The surface this nanobody covers on GrpE, a protein from a Candidatus Woesebacteria bacterium, is largely helical. It mixes hydrophobic and polar side chains, and takes in an acidic loop and a separate loop bearing positive charges.

Target sequence: MQGVKNKVKNKEVEELKNQLARALADYANLEKRVAKEKEEALQDLTRKLIIKFLPIYDMLLSAQRHLDDTGMAITINSFEQILSDEGIEIIRPKPGDEFDETICEAVEVQETDDKDKVGKIIEVILPGFKFKNGSVIRHCKVKVFKSKD

Starting nanobody: QVQLVESGGGLVQPGGSLRLSCAASGSFSFVRIIGWYRQAPGKQRELVAHILGERKTYYADSVKGRFTISRDNAKNTVYLQMNSLKPEDTAVYYCNEHQPRTLEELLNPGEGYSSWGQGTQVTVSS

This is the structural model for those sequences.
Amino acid sequence: MQGVKNKVKNKEVEELKNQLARALADYANLEKRVAKEKEEALQDLTRKLIIKFLPIYDMLLSAQRHLDDTGMAITINSFEQILSDEGIEIIRPKPGDEFDETICEAVEVQETDDKDKVGKIIEVILPGFKFKNGSVIRHCKVKVFKSKD
Amino acid sequence: QVQLVESGGGLVQPGGSLRLSCAASGSFSFVRIIGWYRQAPGKQRELVAHILGERKTYYADSVKGRFTISRDNAKNTVYLQMNSLKPEDTAVYYCNEHQPRTLEELLNPGEGYSSWGQGTQVTVSS
């Protein structure tokens, strides 16, 4: 009788340990999922806010191209530093870089006979922005070389 | 951190000309100040010329009228055209990209974000 009760109790204890292990694993998975979803939600909020400020940034850059003003350059550099401090990187490829559709959008084209130029960036029309982890806020708008055909 | 590479240095006779080039690993922005500095043996590094945007230039008095700084956006390159070279122009020439975020950083390039090239030797001798 005592040996049978101990065997039944040991089975119940083992079943409870297995249930506890599954519950702890589920809790760990839930914590991981919640942390990921919270991070994604914060990024989405940040993306929405940044997108609302980008037209102001674009106007400042446009004015600077005509003004060459030291005070405005300092202001724009400070704005860019704030974005950098928040983990936001500027997408500004140089002339001759290969066009990358994951981070850039071709909004202007120039036809060329030179096969070596096809698919290369001519200039940046508007800079893009992405999070440090690679999530794009706004694609960089560029002018590219295109084959005539 | 932008990486800068200077080229175009060399040996030249007094009265000669050289053109220095500064190429960058990333796009030069119109809100950065790109400049040329030089350092002669036993002397401190000194500003020679700089450019902000396309047109706002500065030249040290010792080089005014002889040197011209310019940029070529299509090649992502800044140039220093040096004409009427003198033995006093002998130095290592450095390209700098400076990002001033305050007036103090503008006046003191070493206190802000800046990138320096490795330098290119210019020697003016008979």
């Amino acid at each position: 009788m005592q040996g049978v009760k101990n065997k039944v109790k040991n089975k119940e204890v083992e079943e409870l340990k297995n249930q506890l292990a599954r519950a702890l694993a589920d809790y760990a998975n839930l914590e991981k999922r919640v942390a990921k979803e919270k991070e994604e939600a914060l990024q989405d909020l940040t993306r929405k806010l940044i997108i609302k400020f980008l037209p102001i940034y674009d106007m400042l850059l446009s004015a600077q191209r005509h003004l060459d003003d030291t005070g405005m350059a300092i202001t724009i550099n400070s704005f860019e530093q704030i974005l950098s401090d928040e983990g936001i990187e500027i997408i500004r490829p140089k002339p001759g870089d290969e066009f990358d559709e994951t981070i850039c959008e071709a909004v202007e084209v120039q036809e060329t006979d030179d096969k070596d130029k096809v698919g290369k960036i001519i200039e940046v029309i508007l800079p893009g922005f992405k999070f440090k982890n690679g999530s794009v806020i706004r694609h960089c708008k560029v002018k590219v070389f295109k084959s005539k055909d | 951190q932008v990486q800068l590479v200077e080229s175009g240095g060399g040996l030249v006779q007094p009265g000669g000309s050289l053109r220095l080039s500064c190429a960058a690993s990333g796009s030069f922005s119109f809100v950065r100040i790109i400049g040329w500095y030089r350092q002669a043996p036993g002397k401190q590094r000194e500003l020679v010329a700089h450019i902000l945007g396309e047109r706002k230039t500065y030249y040290a008095d010792s080089v005014k009228g002889r040197f011209t700084i310019s940029r070529d956006n299509a090649k992502n390159t800044v140039y220093l055209q040096m004409n009427s070279l003198k033995p006093e122009d002998t130095a290592v020439y450095y390209c700098n990209e400076h990002q001033p975020r305050t007036l103090e950083e503008l006046l003191n390039p070493g206190e802000g974000y800046s990138s320096w090239g490795q330098g290119t030797q210019v020697t003016v001798s008979s």

Residues are numbered sequentially along each chain, not by an antibody scheme. All structures and outcomes here are computed, and none has been measured.

At the outset, the binder's CDR1 reaches from the target's Arg65 across Ala73, Ile76 and Asn77 to Arg92 and Lys94. CDR2 sits by Asp68 and Thr70, while CDR3 lies along Ile74, Asn77 and Gln81. Each mutant is built on the best design so far, the baseline, and compared with it.

We begin with F28I, F30N, V31W and I33P in CDR1. The binder's Phe30 rests against the target's Arg65, and Val31 against Ala73, Ile76 and Asn77, while Phe28 and Ile33 make no steady contact. The set is predicted to be beneficial and becomes the baseline. Trp31 keeps the backbone hydrogen bond to Asn77, extends its packing to Leu61, Glu80 and Arg92, and hydrogen-bonds to Glu80. Ile28 and Asn30 form backbone hydrogen bonds to Arg92 and Gln64, respectively, while Pro33 stays uninvolved. Tryptophan, with a broad ring and a hydrogen bond donor, plausibly suits this mixed patch, though the four mutations share the credit.

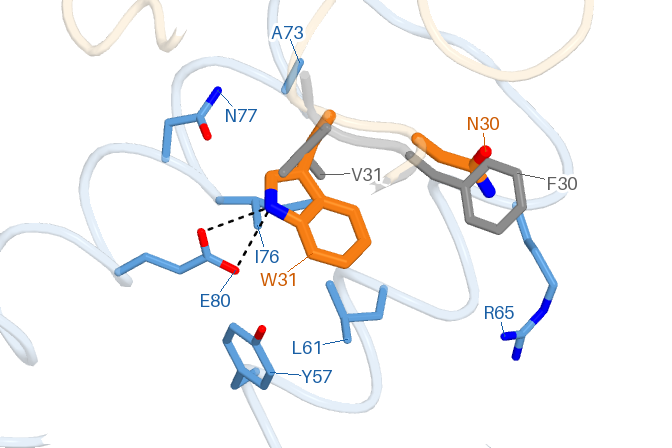
V31W and F30N near the target's Leu61, Arg65, Ile76 and Glu80, with old side chains gray, new ones orange and target residues blue. Here and below, any dashes link polar atoms that lie close in one sampled model; only those that persist from model to model count as bonds in the text.

L52Y and R55H alter CDR2, where Leu52 lies against the target's Thr70 and Ala73, and Arg55 forms a salt bridge with Asp68 and a hydrogen bond to the backbone of Arg65. Predicted binding is far weaker, and no reliable pose emerges. Tyrosine may be too bulky, and the shorter, mostly neutral histidine is unlikely to sustain a salt bridge.

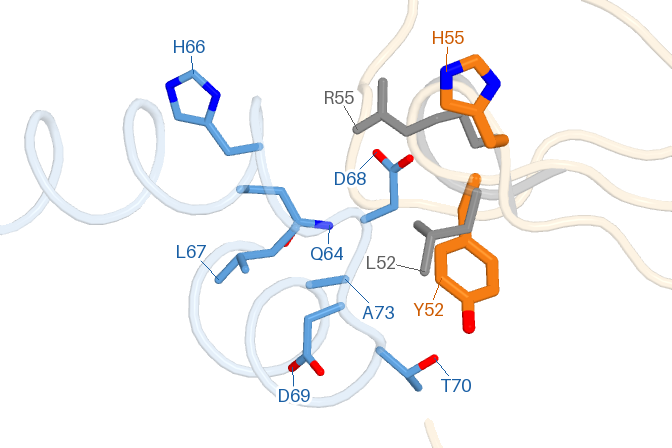
L52Y and R55H overlaid on the baseline pose, by the target's Asp68, Thr70 and Ala73.

In CDR3, R101F replaces an arginine that runs along the target's Asn77, Ser78 and Gln81, hydrogen-bonding to Gln81, and L106V shortens a leucine touching Thr70 and Ile74. The pair is predicted to be very harmful, leaving the binder's placement uncertain. Phenylalanine cannot make arginine's side-chain hydrogen bonds and valine has less reach than leucine, so either could be responsible.

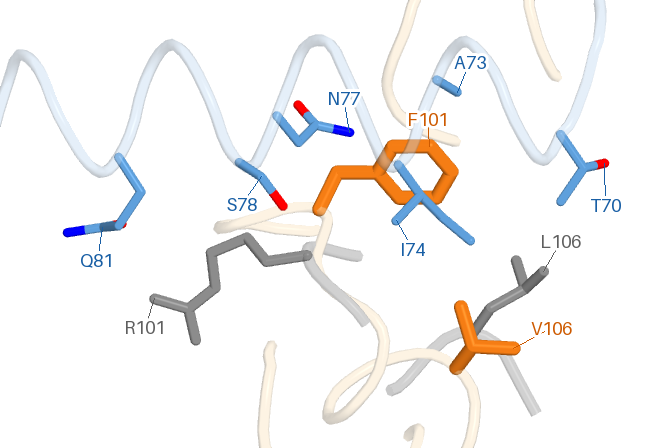
R101F and L106V overlaid on the baseline pose, near the target's Thr70, Ile74, Asn77 and Gln81.

The next mutant combines N30I, W31V, E54G and S114G. Asn30 and Glu54 make backbone hydrogen bonds to the target's Gln64 and Asp68, respectively, Trp31 spans the patch from Leu61 to Arg92, and Ser114 has no steady partner. The modelled interaction gets weaker. Ile30 adds packing on Leu61, Gln64 and Arg65, but Val31 touches only Ala73, Ile76 and Asn77. Gly54 merely grazes Asp68, and the binder's Arg55 loses its salt bridge there. The result fits a need for a large side chain at position 31, although the CDR2 rearrangement could also contribute.

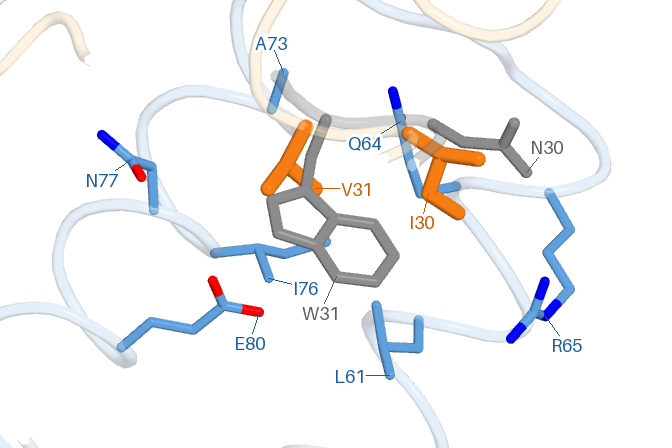
W31V and N30I beside the target's Leu61, Gln64, Ile76 and Glu80.

Y113N changes a CDR3 tyrosine that has no lasting contact with the target. This mutation is predicted to be helpful and joins the baseline. Asn113 makes no steady contact either. Elsewhere, the binder's Ser27 gains a backbone-to-backbone hydrogen bond with Arg92 and Gln99 bonds to Glu80, while contacts with Lys94 and a bond from the binder's Arg32 to Asn77 disappear. The effect is presumably indirect, perhaps through how the loops settle.

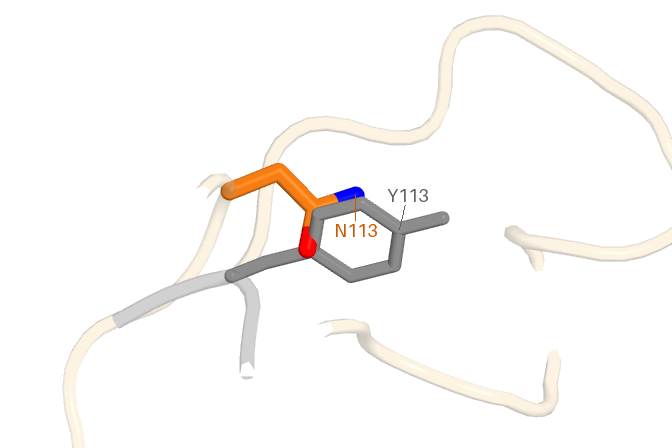
Y113N with the old binder overlaid on the new pose, and no target residue close enough to draw.

L52F puts an aromatic ring in place of the leucine on the target's Thr70 and Ala73. Predicted binding is much weaker. Phe52 keeps both contacts and adds Asp69, but the binder's Arg55 loses its salt bridge and backbone hydrogen bond to Asp68. The ring probably disturbs the fit of CDR2 against the acidic loop, which would also account for the tyrosine mutant. Touching more residues need not mean fitting better.

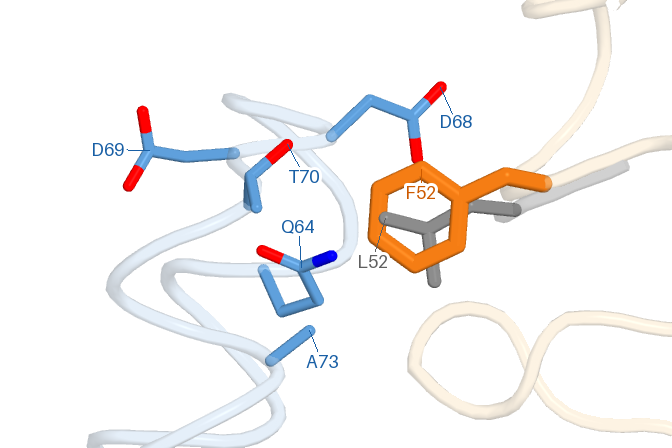
L52F among the target's Asp68, Asp69, Thr70 and Ala73.

Y58N in CDR2 and H98N in CDR3 replace two residues that do not consistently touch the target. Together they are predicted to be beneficial, and both are carried forward. Neither asparagine finds a steady partner, and the binder's Gln99 loses its packing on Asn77 and its bond to Glu80. The contacts do not explain this gain.

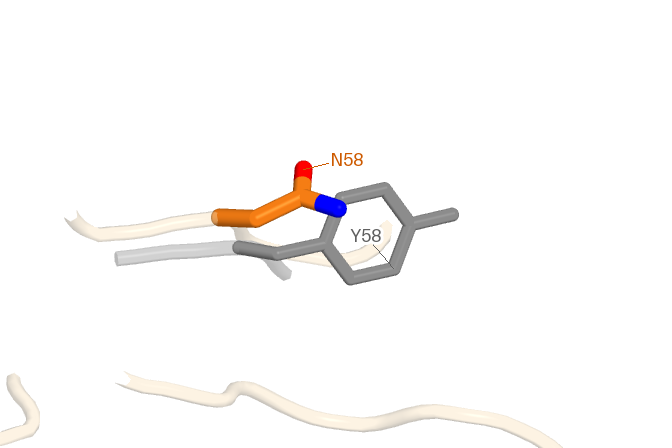
Y58N, with no target residue near enough to be shown.

S27N and W31Q return to CDR1. Ser27 lies against the target's Arg92 and hydrogen-bonds with it and with the backbone of Pro93, while Trp31 covers Leu61, Ala73, Ile76, Glu80 and Arg92. The combination is predicted to be strongly deleterious, with no dependable bound structure. Glutamine can still donate a hydrogen bond but lacks the broad ring, and asparagine may fit poorly in serine's place.

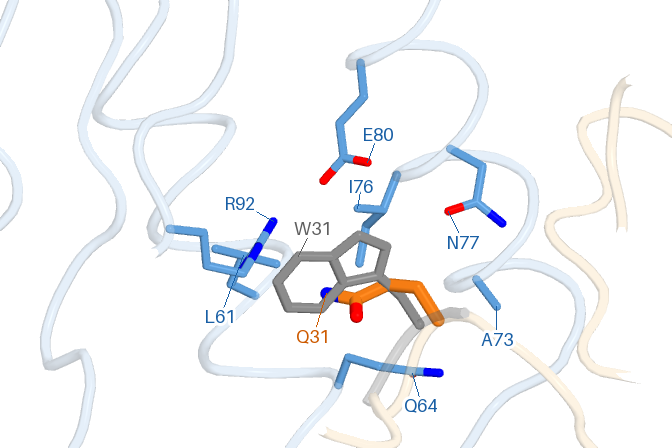
W31Q near the target's Leu61, Ile76, Glu80 and Arg92.

R32L removes a charge with mixed surroundings: the binder's Arg32 forms a salt bridge with the target's Glu80 but also sits near the like-charged Arg92. The modelled interaction gets much weaker, and the binder's position becomes unclear. The salt bridge seems to be worth more than any relief from repulsion.

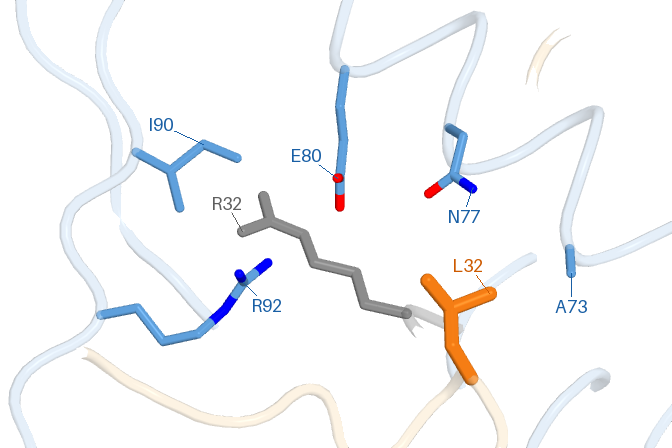
R32L by the target's Asn77, Glu80, Ile90 and Arg92.

G26E, R32K, G53H and K56F come as a group. Gly26 brushes the target's Arg92 and Lys94, Arg32 pairs with Glu80, Gly53 skims Asp68, and Lys56 rests against Asp68. This mutant is predicted to be very harmful and yields no trustworthy pose. Lysine preserves the charge at position 32, though not arginine's shape. Side chains replacing the glycines may crowd the loops, and K56F removes a positive charge beside an aspartate. These possibilities cannot be separated.

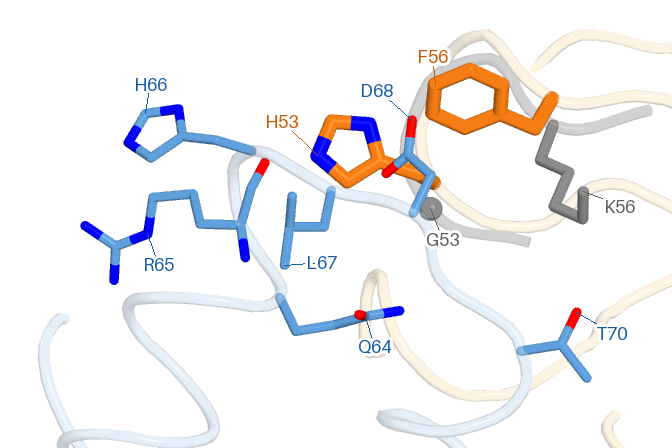
K56F and G53H overlaid on the baseline pose, near the target's Arg65, Asp68 and Thr70.

S27W, on its own, enlarges the serine that bonds with the target's Arg92 and Pro93. Predicted binding is far weaker, without a well-defined complex. Where the two backbones approach so closely, a small polar side chain probably fits in a way that tryptophan cannot.

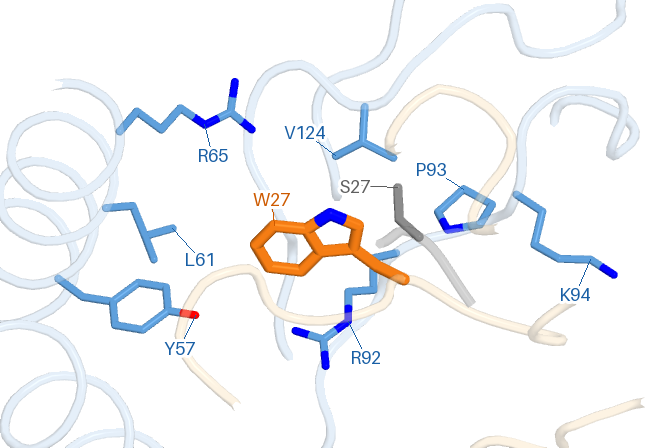
S27W beside the target's Arg92, Pro93, Lys94 and Val124.

R101G strips away the side chain lying along the target's Asn77, Ser78 and Gln81. It is predicted to be deleterious. Gly101 retains the backbone hydrogen bond to Ser78, but the packing is gone. Arginine's long, polar-tipped side chain likely complements this polar stretch of helix, a role phenylalanine would also fill poorly.

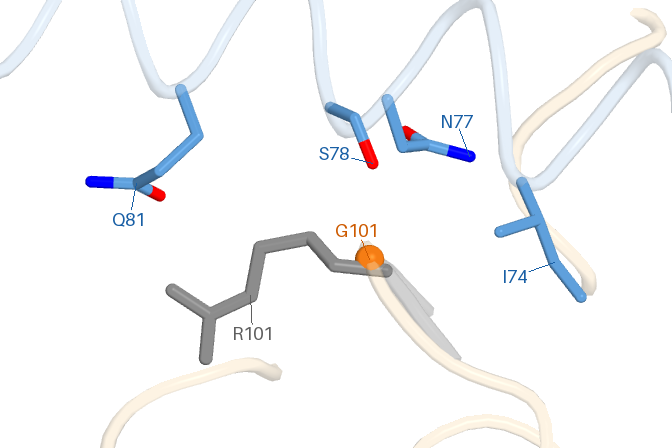
R101G facing the target's Ile74, Asn77, Ser78 and Gln81.

G53L and L106D change two light contacts, Gly53 with the target's Asp68 and Leu106 with Thr70. The modelled interaction gets far weaker, and no clear placement is found. Leucine may not fit in the CDR2 turn, or the new aspartate may be unwelcome near the acidic loop.

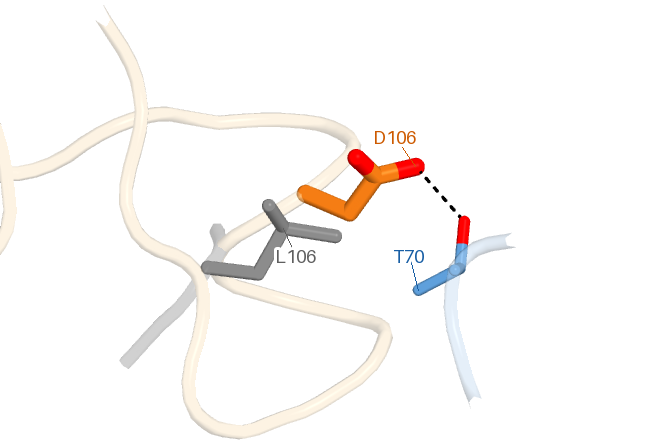
L106D next to the target's Thr70.

S27G and L52G remove two side chains, the serine at the target's Arg92 and Pro93 and the leucine now resting on Asp68, Thr70 and Ala73. The pair is predicted to be highly deleterious, and the pose is unresolved. Glycine supplies neither a hydroxyl nor a packing surface. Taken with the bulkier substitutions, this suggests that both sites need a close match in size, though neither glycine is tested alone.

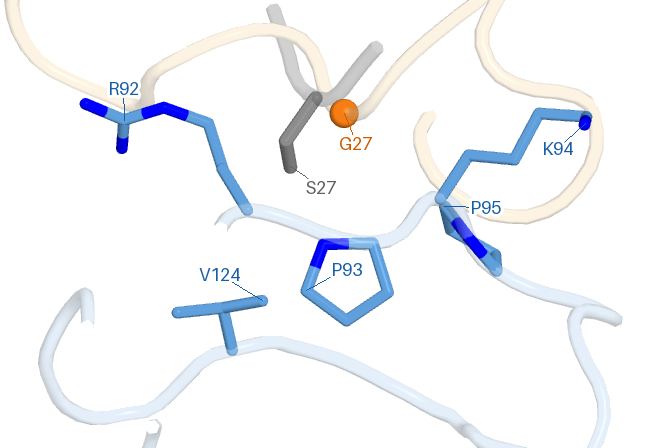
S27G near the target's Arg92, Pro93 and Lys94.

T102I exchanges a CDR3 threonine in glancing contact with the target's Ile74 for a more hydrophobic residue. Predicted binding is much weaker, with no convincing pose. So faint a contact does not explain the loss, though the threonine's hydroxyl may help shape the loop.

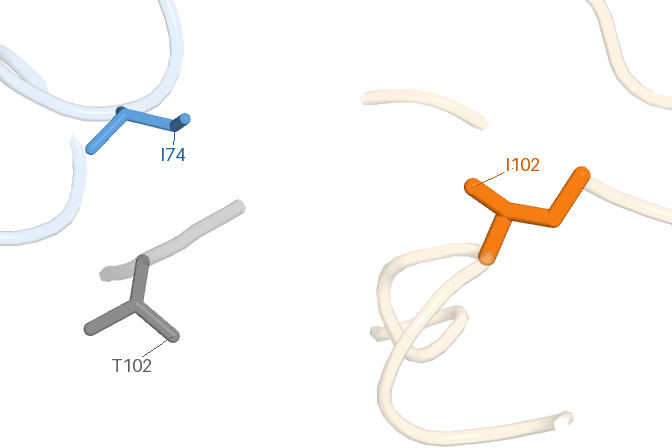
T102I overlaid on the baseline pose, beside the target's Ile74.

R32F and R55K replace two arginines. Arg32 holds the salt bridge to the target's Glu80, while Arg55 now makes only a backbone hydrogen bond to Asp68. This mutant is predicted to be severely harmful and cannot be placed reliably. Like leucine, phenylalanine cannot pair with Glu80, which is a likely cause, although the lysine may contribute.

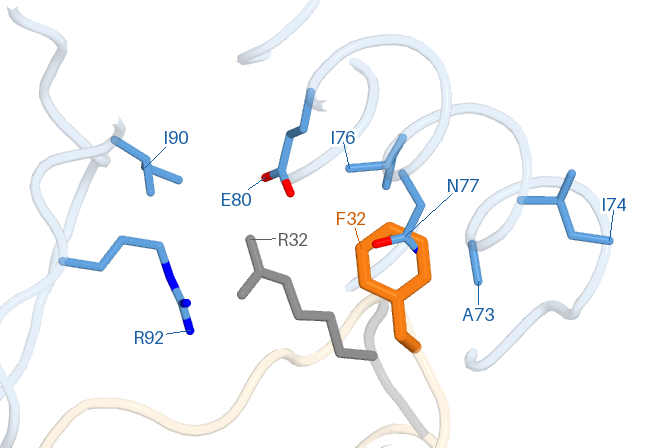
R32F overlaid on the baseline pose, near the target's Asn77, Glu80 and Arg92.

Another mutant carries S27G, I28P, Q99R and L106N. Ser27 bonds with the target's Arg92 and Pro93, whereas Ile28, Gln99 and Leu106 only brush Arg92, Asn77 and Thr70, respectively. The modelled interaction gets much weaker, and the binding mode is uncertain. A flexible glycine followed by a rigid proline could reshape CDR1 where it meets the target's backbone, but the CDR3 mutations may matter too.

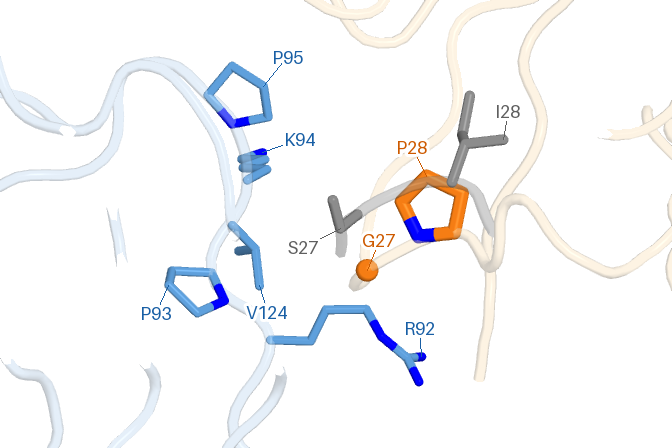
S27G and I28P by the target's Arg92, Pro93, Lys94 and Pro95.

The best design overall carries F28I, F30N, V31W, I33P, Y58N, H98N and Y113N. Its predicted binding is far stronger than that of the starting nanobody, and its interface is modelled with confidence.

Final sequence: QVQLVESGGGLVQPGGSLRLSCAASGSISNWRPIGWYRQAPGKQRELVAHILGERKTNYADSVKGRFTISRDNAKNTVYLQMNSLKPEDTAVYYCNENQPRTLEELLNPGEGNSSWGQGTQVTVSS

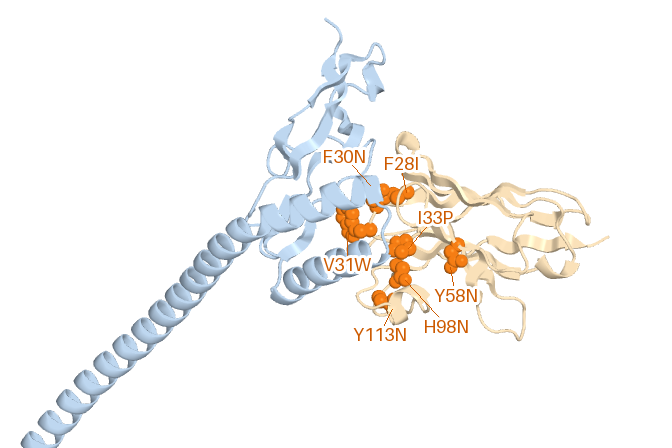
The whole final complex, with the target pale blue, the binder pale orange and side chains that differ from the start as orange spheres.

Against this target, the predictions favor a CDR1 with a large aromatic side chain at position 31, covering the target's Leu61, Ala73 and Ile76 and donating a hydrogen bond to Glu80. They favor arginine at 32 to pair with that same glutamate, and a small polar serine at 27 against Arg92 and Pro93. In CDR2, a medium-sized aliphatic residue at 52 suits Thr70 and Ala73, while the backbone at 54 and 55 bonds to Asp68. In CDR3, Pro100 rests on Ile74, and a long polar side chain at 101 suits Asn77, Ser78 and Gln81. Asparagines at 58, 98 and 113 belong to the favored design without steadily touching the target.

The predictions argue against aromatic rings at 52, bulk at 27, hydrophobic replacements at 32, glycine at 101 and isoleucine at 102. Shrinking Trp31 or replacing Gly53 or Leu106 also looks risky, though that evidence comes only from combined mutations.